Target, an EfeO-type cupredoxin-like domain-containing protein from the Terrabacteria group: MEETAENVAFTQTSLTAPAGQGFAIQFANKDSGTQHNIEIKKPDGSDAFKGEIFAGPGERTYSVPPLAAGTYPFVCTVHPTSMMGTLTVK

Starting antibody Fv, numbered sequentially along each chain: VH: EVQLQQSGAELVKPGASVKLSCKASGYTLKYSFIHWVKQRPGRGLEWIGRINLDRGGAKYNEKFKSKATLTVDKPSSTAYMQLSSLTSEDSAVYYCARQDVLGSHSYLYWGQGTTLTVSS VL: QAVVTQESALTTSPGETVTLTCRSSTGVWFLRLGTNWVQEKPDHLFTGLIGGGSNRAPGVPARFSGSLIGNKAALTITGAQTEDEAIYFCALFINGRFVFGGGTKLTVL

In silico complex, binder last:
């Protein structure tokens, strides 16, 4: 699946992944000189996955381990109150 | 000190367009957004959209996508909102609010509002 | 489609602790990080009080605090003062957008 950070925002704020199967996120950071990543949180607020933080422009492939079915918030670790979305695992 | 100065009250006729301004002053972080908000009596607050003061690029509430156009003039740190094809439903107080999105803190700094009256 | 709900009105007295609440159809996690509290005083004077759920803006009196209580965001005023009489909006920042509650009119008698 793909995700992009641009203008301190995720371009896709609703993502879907299969339960019990690892998946890849192709993450593009288009914000030159600005650090971004994708951090996936469990419903209780603890981490399910935290991608490498890197400055744009650039790309990273994040290998997310299998997740149980559920709804997982995701954020940019650097901008958690302005960059957030929802990953539905089903 | 963050301060937002909005343009003065406007009285316009139906069918016209108007361009409202919001000038930011004081220290400005690299990722500052100007949000635009509509307030009508008894109708609460409606979010219109936001624009980045540094890079441009606007995000809109779908309800306002054909009504409002957001732009910036970076050298003057001024955001603009143009409202088109005005009707009486556009009569409201319009606010700009600055949001600084660096780090984990996301505060709103509000302008004083601009009253728009659309009257035949 | 997020829906944000607040009490329409509350009454308190000087020196009392009052709590305003904000409920969202999107669930409590987004309230934790995305809740903003905004005060409107007469003549359209808007002041941002809280951002990021619980972070008090610079210059805002310490009697204002933001938190979660159960499945709601809460604005608590500890030791309310007469100048706290205002309308308080909950503004939820999610997916790059704000959704505003209807506002709570706080009366301080």
């Amino acid at each position: 699946m793909e995700e992009t950070a641009e203008n301190v925002a995720f371009t896709q704020t609703s993502l879907t992944a299969p339960a019990g199967q690892g998946f890849a996120i192709q993450f593009a950071n288009k914000d030159s000189g600005t650090q971004h990543n994708i951090e996936i949180k469990k419903p209780d607020g603890s981490d399910a996955f935290k991608g490498e933080i890197f400055a744009g422009p650039g790309e990273r492939t994040y290998s997310v381990p299998p997740l149980a079915a559920g709804t997982y918030p995701f954020v940019c670790t650097v901008h958690p109150t302005s960059m957030m979305g929802t990953l539905t695992v089903k | 000190e963050v301060q937002l100065q909005q343009s003065g009250a406007e009285l316009v006729k139906p069918g016209a367009s108007v361009k409202l301004s919001c000038k930011a002053s004081g220290y400005t972080l690299k990722y500052s957004f100007i949000h635009w908000v509509k307030q009508r009596p008894g109708r609460g607050l409606e979010w219109i959209g936001r624009i980045n003061l540094d890079r441009g690029g606007a995000k809109y509430n779908e309800k306002f996508k054909s009504k409002a156009t957001l732009t910036v003039d970076k050298p003057s740190s001024t955001a603009y909102m143009q409202l088109s094809s005005l009707t009486s439903e556009d009569s409201a107080v319009y606010y700009c609010a600055r949001q600084d999105v660096l780090g984990s803190h996301s505060y709103l700094y509000w302008g004083q509002g601009t009253t728009l009256t659309v009257s035949s | 489609q997020a829906v944000v709900t607040q009490e329409s009105a509350l009454t308190t007295s000087p020196g009392e602790t009052v709590t305003l609440t904000c409920r969202s159809s999107t669930g409590v996690w987004f309230l934790r990080l995305g809740t903003n509290w905004v005060q409107e005083k007469p003549d359209h004077l808007f002041t941002g009080l809280i951002g990021g759920g619980s972070n008090r803006a610079p210059g805002v009196p310490a009697r204002f605090s933001g938190s979660l209580i159960g499945n709601k965001a809460a604005l608590t005023i500890t030791g309310a003062q007469t100048e706290d009489e205002a309308i308080y909006f909950c503004a939820l920042f999610i997916n790059g957008r704000f959704v505003f509650g209807g506002g709570t009119k706080l009366t301080v008698l």

Nothing was tested at the bench, and all structures and effects on binding are a model's predictions.

## VH G56R

G56, in CDR-H2, hydrogen-bonded through its backbone to target N7. With arginine there, predicted affinity fell below that of the incumbent (the best design so far, here the starting Fv), and the mutation was dropped. The variant could not be placed reliably on the target. Glycine allows backbone angles that other residues resist, so the loop may have needed it to meet N7.

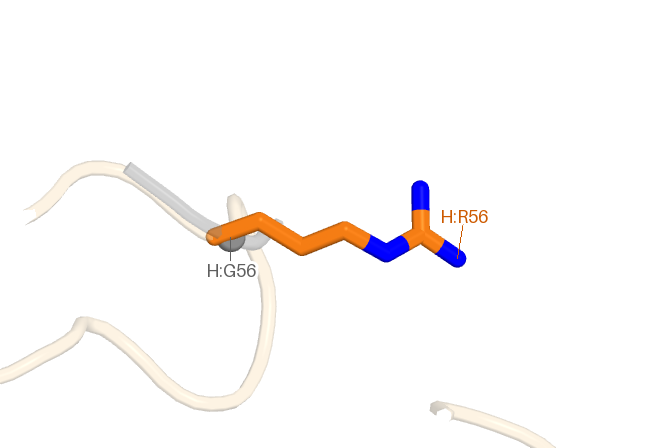
VH G56R laid onto the earlier design's pose, with no target residue close enough to draw; close-ups show the old side chain in gray, the new one in orange and target residues in blue. Dashes in these pictures mark polar contacts in a single prediction; some don't hold up in repeat predictions, and the text doesn't count them.

## VL F30Y

The ring of F30, in CDR-L1, lay against M84 and G85 on a target strand. Tyrosine lowered predicted affinity and was not kept. The binding geometry became uncertain, leaving no contacts to interpret. Tyrosine adds only a hydroxyl, which suggests that this patch had little room or no partner for a polar group.

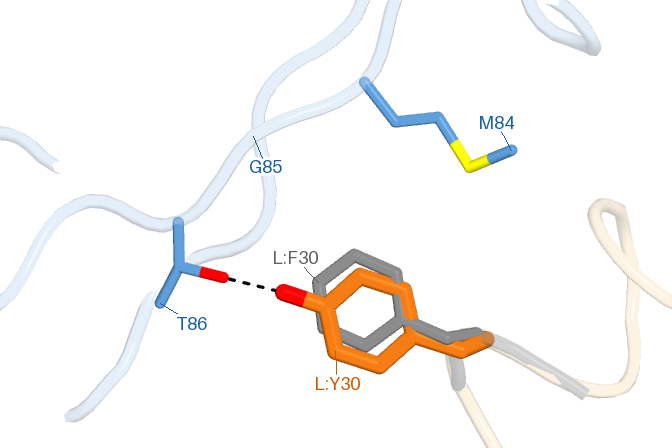
VL F30Y beside target M84, G85 and T86.

## VH F33Y

F33, in CDR-H1, rested on N7 in a target loop. Predicted affinity fell when it became tyrosine, so phenylalanine stayed. No dependable model of the complex emerged. The added hydroxyl may have crowded the loop or been buried without a hydrogen bond.

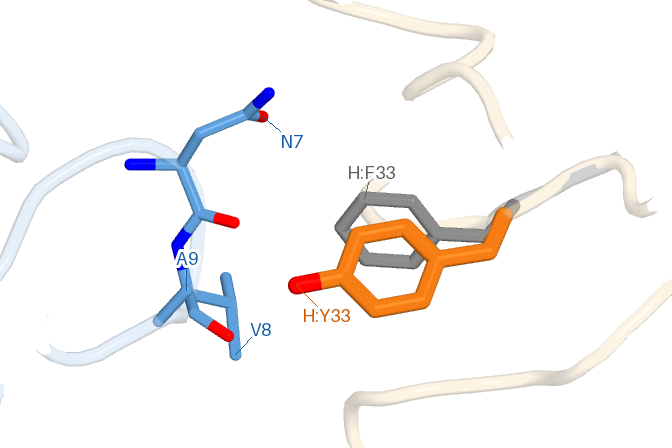
VH F33Y laid onto the earlier design's pose, with target N7, V8 and A9.

## VH R55T

R55, in CDR-H2, formed a salt bridge with target D31 and a hydrogen bond to the backbone of target S32. Threonine left predicted affinity about level, and the incumbent stood. T55 instead lay against target N7 and hydrogen-bonded to it, while VH Y31 also gained contact with N7. These interactions may have offset the loss, or the salt bridge may have been worth little, as is common near solvent.

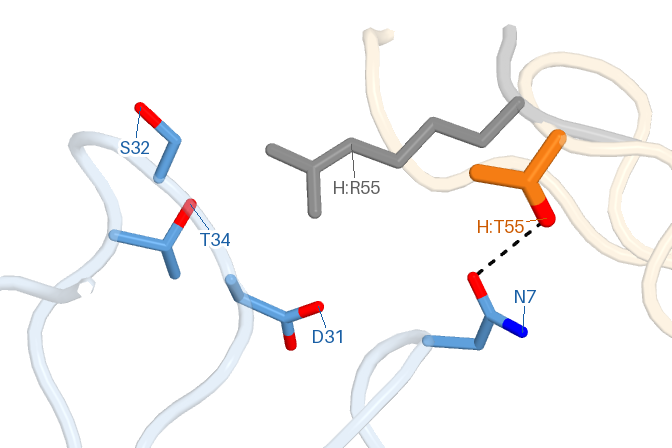
VH R55T with target N7, D31, S32 and T34.

## VL F30Q

This variant put glutamine in place of the ring that covered target M84 and G85. The result was a fall in predicted affinity, and F30 was retained. The model found no convincing way to dock the variant. As with tyrosine, a polar group probably suited this spot poorly: a methionine and the exposed backbone of a glycine offer a good seat for a flat, nonpolar ring.

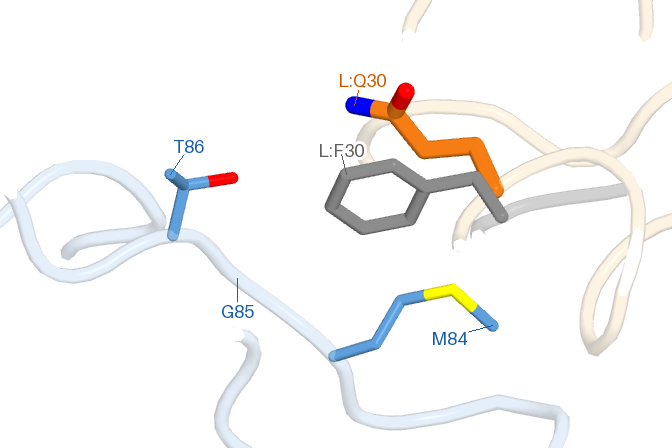
VL F30Q near target M84, G85 and T86.

## VL F93W

F93, in CDR-L3, sat against the target loop residues T81 and S82. Enlarging it to tryptophan brought predicted affinity down, and the variant was set aside. Its placement on the target was unreliable. The indole may have been too bulky for a position near where VH and VL meet.

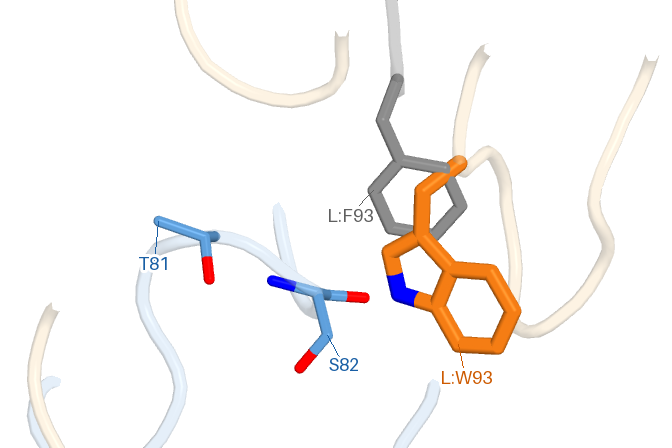
VL F93W next to target T81 and S82.

## VH S104G + VL F30Q

VH S104, in CDR-H3, only grazed target T81, while VL F30 covered target M84 and G85. Predicted affinity fell for the pair, and neither mutation was adopted. Again there was no trustworthy complex to inspect. F30Q had behaved this way alone and could account for the result, leaving the effect of S104G unknown.

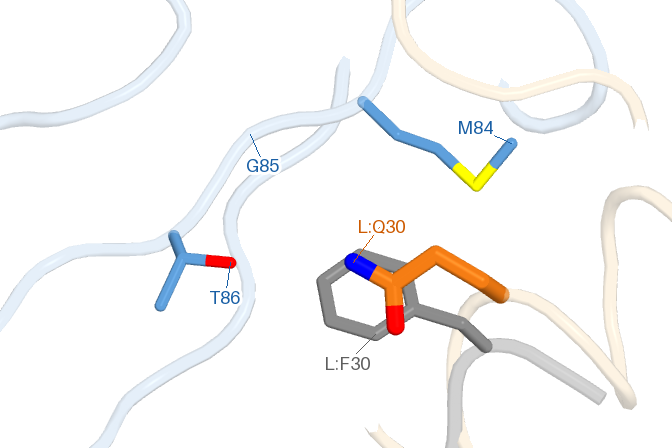
The VL F30Q mutation of this pair, with target M84, G85 and T86.

## VL G96N

G96, in CDR-L3, had no consistent contact with the target. Asparagine raised predicted affinity, and this variant became the incumbent. N96 formed a hydrogen bond to the backbone of target F10. A short amide is well suited to pairing with exposed loop backbone, and it probably helped by adding that bond at a previously unused position.

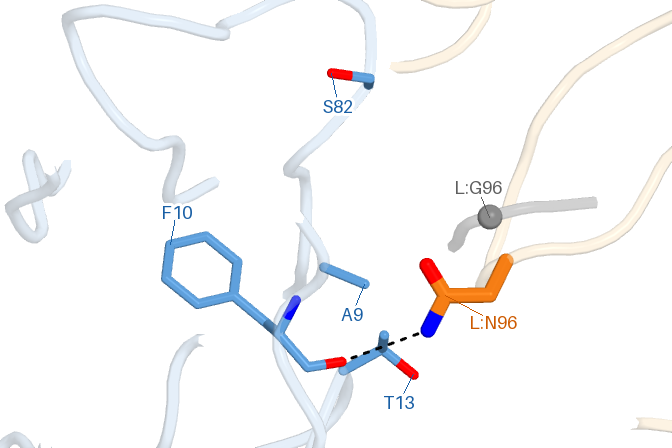
VL G96N with target A9, F10, T13 and S82.

## VH K30T + VH S106F

K30, in CDR-H1, brushed target S32 and T34, and S106, in CDR-H3, lightly touched target T81. Together the mutations lowered predicted affinity relative to the G96N incumbent, which stayed in place. T30 had no lasting target contact, whereas F106 lay against target T81 and S82. The ring may have been a poor match for those small polar residues, but losing the lysine could also have been responsible.

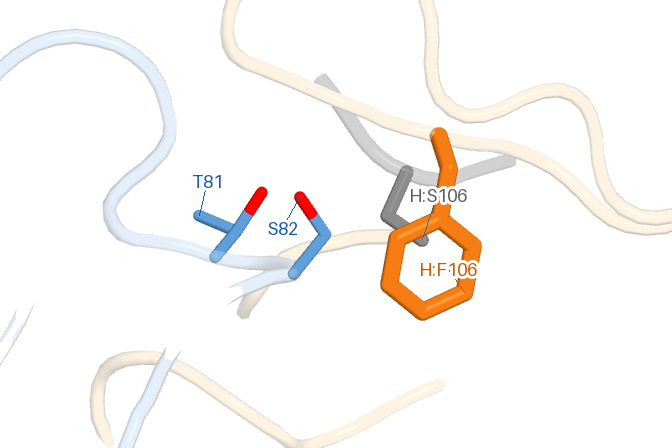
VH S106F beside target T81 and S82.

## VH L102E

L102, in CDR-H3, made glancing contact with target T34 and H79. Predicted affinity was essentially unchanged with glutamate, which was not carried forward. E102 kept only a faint contact with H79. Tolerating a switch from hydrophobic to charged suggests that this side chain was largely exposed and contributed little.

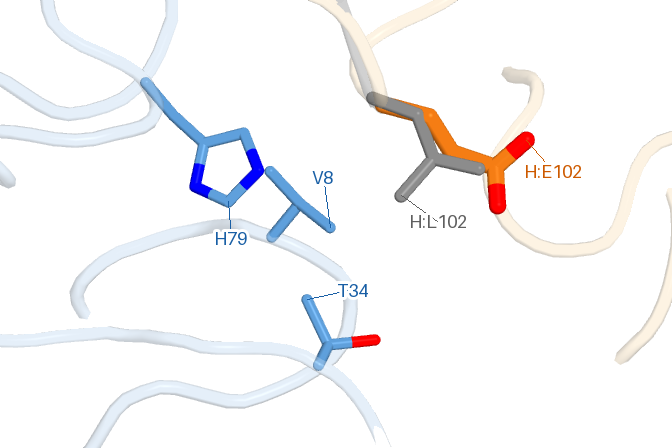
VH L102E with target V8, T34 and H79.

## VH L102P + VH Y107F

Both mutations lay in CDR-H3, where L102 skimmed target T34 and H79 and Y107 had no regular target contact. The pair was discarded after predicted affinity fell. P102 touched target V78, H79 and S82 only lightly, F107 stayed off the target, and VH V101 lost its contact with S82. Since glutamate had been tolerated at 102, proline may have acted through the backbone, restricting the loop and removing an amide hydrogen. A contribution from Y107F could not be excluded.

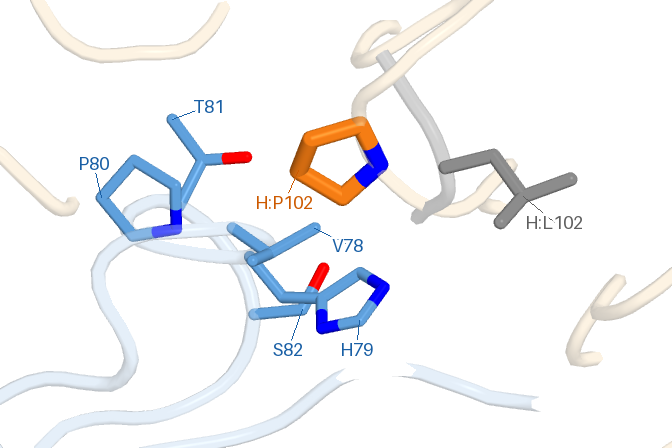
VH L102P with target V78, H79, P80, T81 and S82, the old binder laid onto the new pose.

## VH S104T + VL N96D

VH S104 was in marginal contact with target T81, and VL N96 held the hydrogen bond to the backbone of target F10. Predicted affinity fell sharply, and the incumbent was kept. T104 still only grazed T81. D96 lost the F10 bond and merely brushed target T13 and M84, while neighboring VL N95 lost a hydrogen bond to T13. Aspartate resembles asparagine in shape but is charged and cannot donate a hydrogen bond, which could explain the disruption, although neither mutation was tested alone.

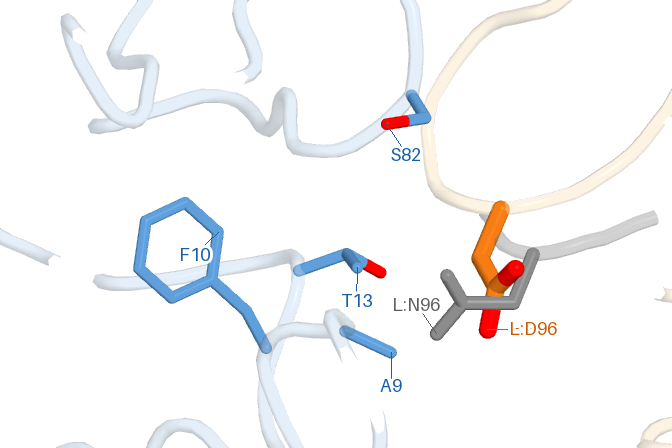
VL N96D with target A9, F10, T13 and S82.

## VH S104N + VL W29F

VH S104 sat at the edge of target T81, and VL W29, in CDR-L1, leaned on target K41 and P73. With both replaced, predicted affinity rose, and the pair joined G96N in the new incumbent. N104 settled against target P80, and VH S106 gained a hydrogen bond to T81. F29 kept the tryptophan's contacts and also reached target V75. The smaller ring may have fitted these strand residues more closely, and asparagine may have seated CDR-H3 better, but the gain could not be assigned to either.

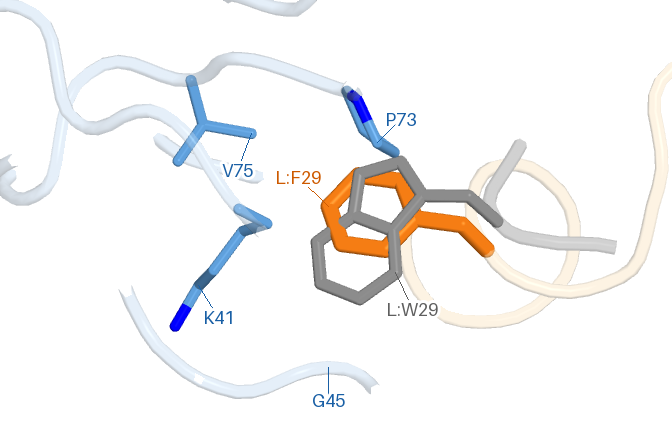
VL W29F with target K41, G45, P73 and V75.

## VH N52F

N52, in CDR-H2, had hydrogen-bonded to target N7 in the starting Fv but only brushed it in the incumbent. Phenylalanine caused a steep fall in predicted affinity and was rejected. F52 touched N7 just as lightly, so the contacts did not explain the loss. The asparagine may have supported the shape of CDR-H2 in a way that a bulky ring could not.

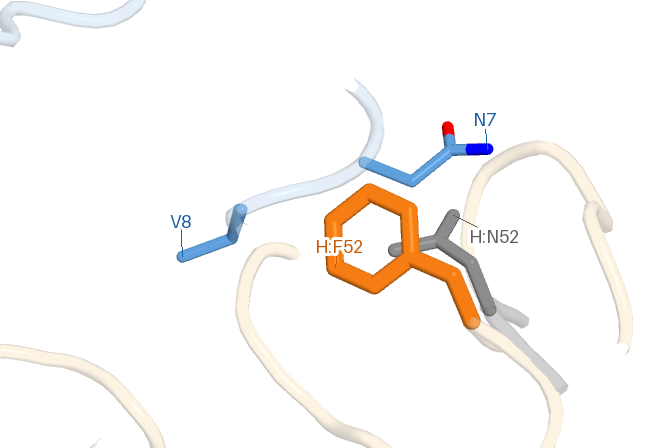
VH N52F with target N7 and V8, the old binder laid onto the new pose.

## VH L108D

L108, near the base of CDR-H3, had no steady contact with the target. Even so close a match in size as aspartate sent predicted affinity far down, and leucine stayed. D108 also remained off the target, but VH S106 lost its hydrogen bond to target T81, and VH N104 came to rest against that threonine. The effect was probably indirect, with a charge disturbing the hydrophobic packing that supported the loop.

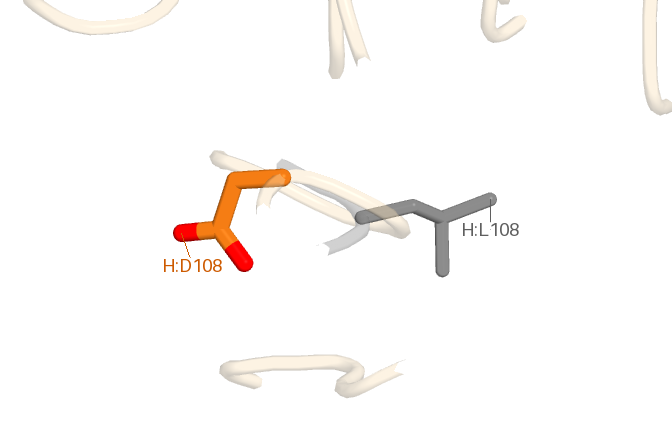
VH L108D, with no target residue close enough to draw.

## VH S106T + VL N96Y

VH S106 hydrogen-bonded to target T81, and VL N96 to the backbone of target F10. Predicted affinity fell a long way, so neither mutation was kept. T106 lost its bond and only skimmed T81 and S82. Y96 still bonded to the F10 backbone and also lay against target A9 and T13, while VL L33 gained contact with target M84. The added contacts evidently did not compensate for the costs, which may have come from the lost T81 bond, the bulk of tyrosine or both.

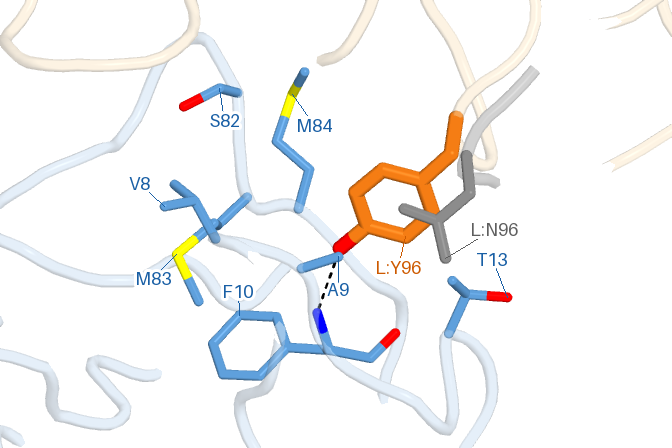
VL N96Y among target V8, A9, F10, T13, S82, M83 and M84.

## The resulting design

The best design carried VH S104N + VL W29F + VL G96N, and its predicted affinity was far above that of the starting Fv, with a confidently modelled interface.

Its sequence: VH: EVQLQQSGAELVKPGASVKLSCKASGYTLKYSFIHWVKQRPGRGLEWIGRINLDRGGAKYNEKFKSKATLTVDKPSSTAYMQLSSLTSEDSAVYYCARQDVLGNHSYLYWGQGTTLTVSS VL: QAVVTQESALTTSPGETVTLTCRSSTGVFFLRLGTNWVQEKPDHLFTGLIGGGSNRAPGVPARFSGSLIGNKAALTITGAQTEDEAIYFCALFINNRFVFGGGTKLTVL

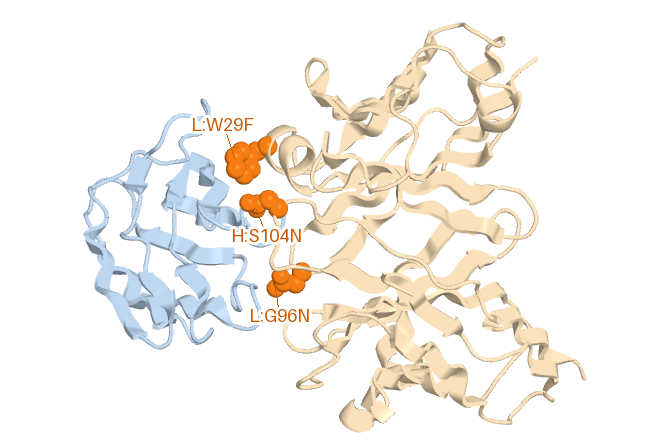
The whole final complex, with the target in pale blue, the binder in pale orange and the side chains that differ from the start as orange spheres.

## What this target wants from a binder

On the target's strands, the predictions favor nonpolar rings: phenylalanine at VL 29 against K41, P73 and V75, and at VL 30 against P73, M84 and G85. Both polar replacements of VL F30 lowered predicted affinity.

Along the target loop from N7 to T13, they favor neutral hydrogen-bonding side chains beside aromatic packing. VL N96, the only improvement isolated by a single mutation, bonded to the F10 backbone, and VL N95 to T13. VH Y31 and F33 lay against N7, with Y31 also bonding to target T34. VH R55 ended up bonded to N7, and its original salt bridge appeared dispensable.

At the target loop from H79 to S82, they favor compact polar residues, with VH N104 against P80 and VH S106 bonded to T81. The backbones of VH V101 and L102 added hydrogen bonds, and VL L33 and F93 supplied hydrophobic packing.

The predictions argue against enlarging VH F33 or VL F93, and against bulk or charge at positions that may shape the loops, namely VH N52, G56 and L108. Proline at VH 102, larger residues at VH 106, and aspartate or tyrosine at VL 96 also look unfavorable, though each was seen only alongside another mutation.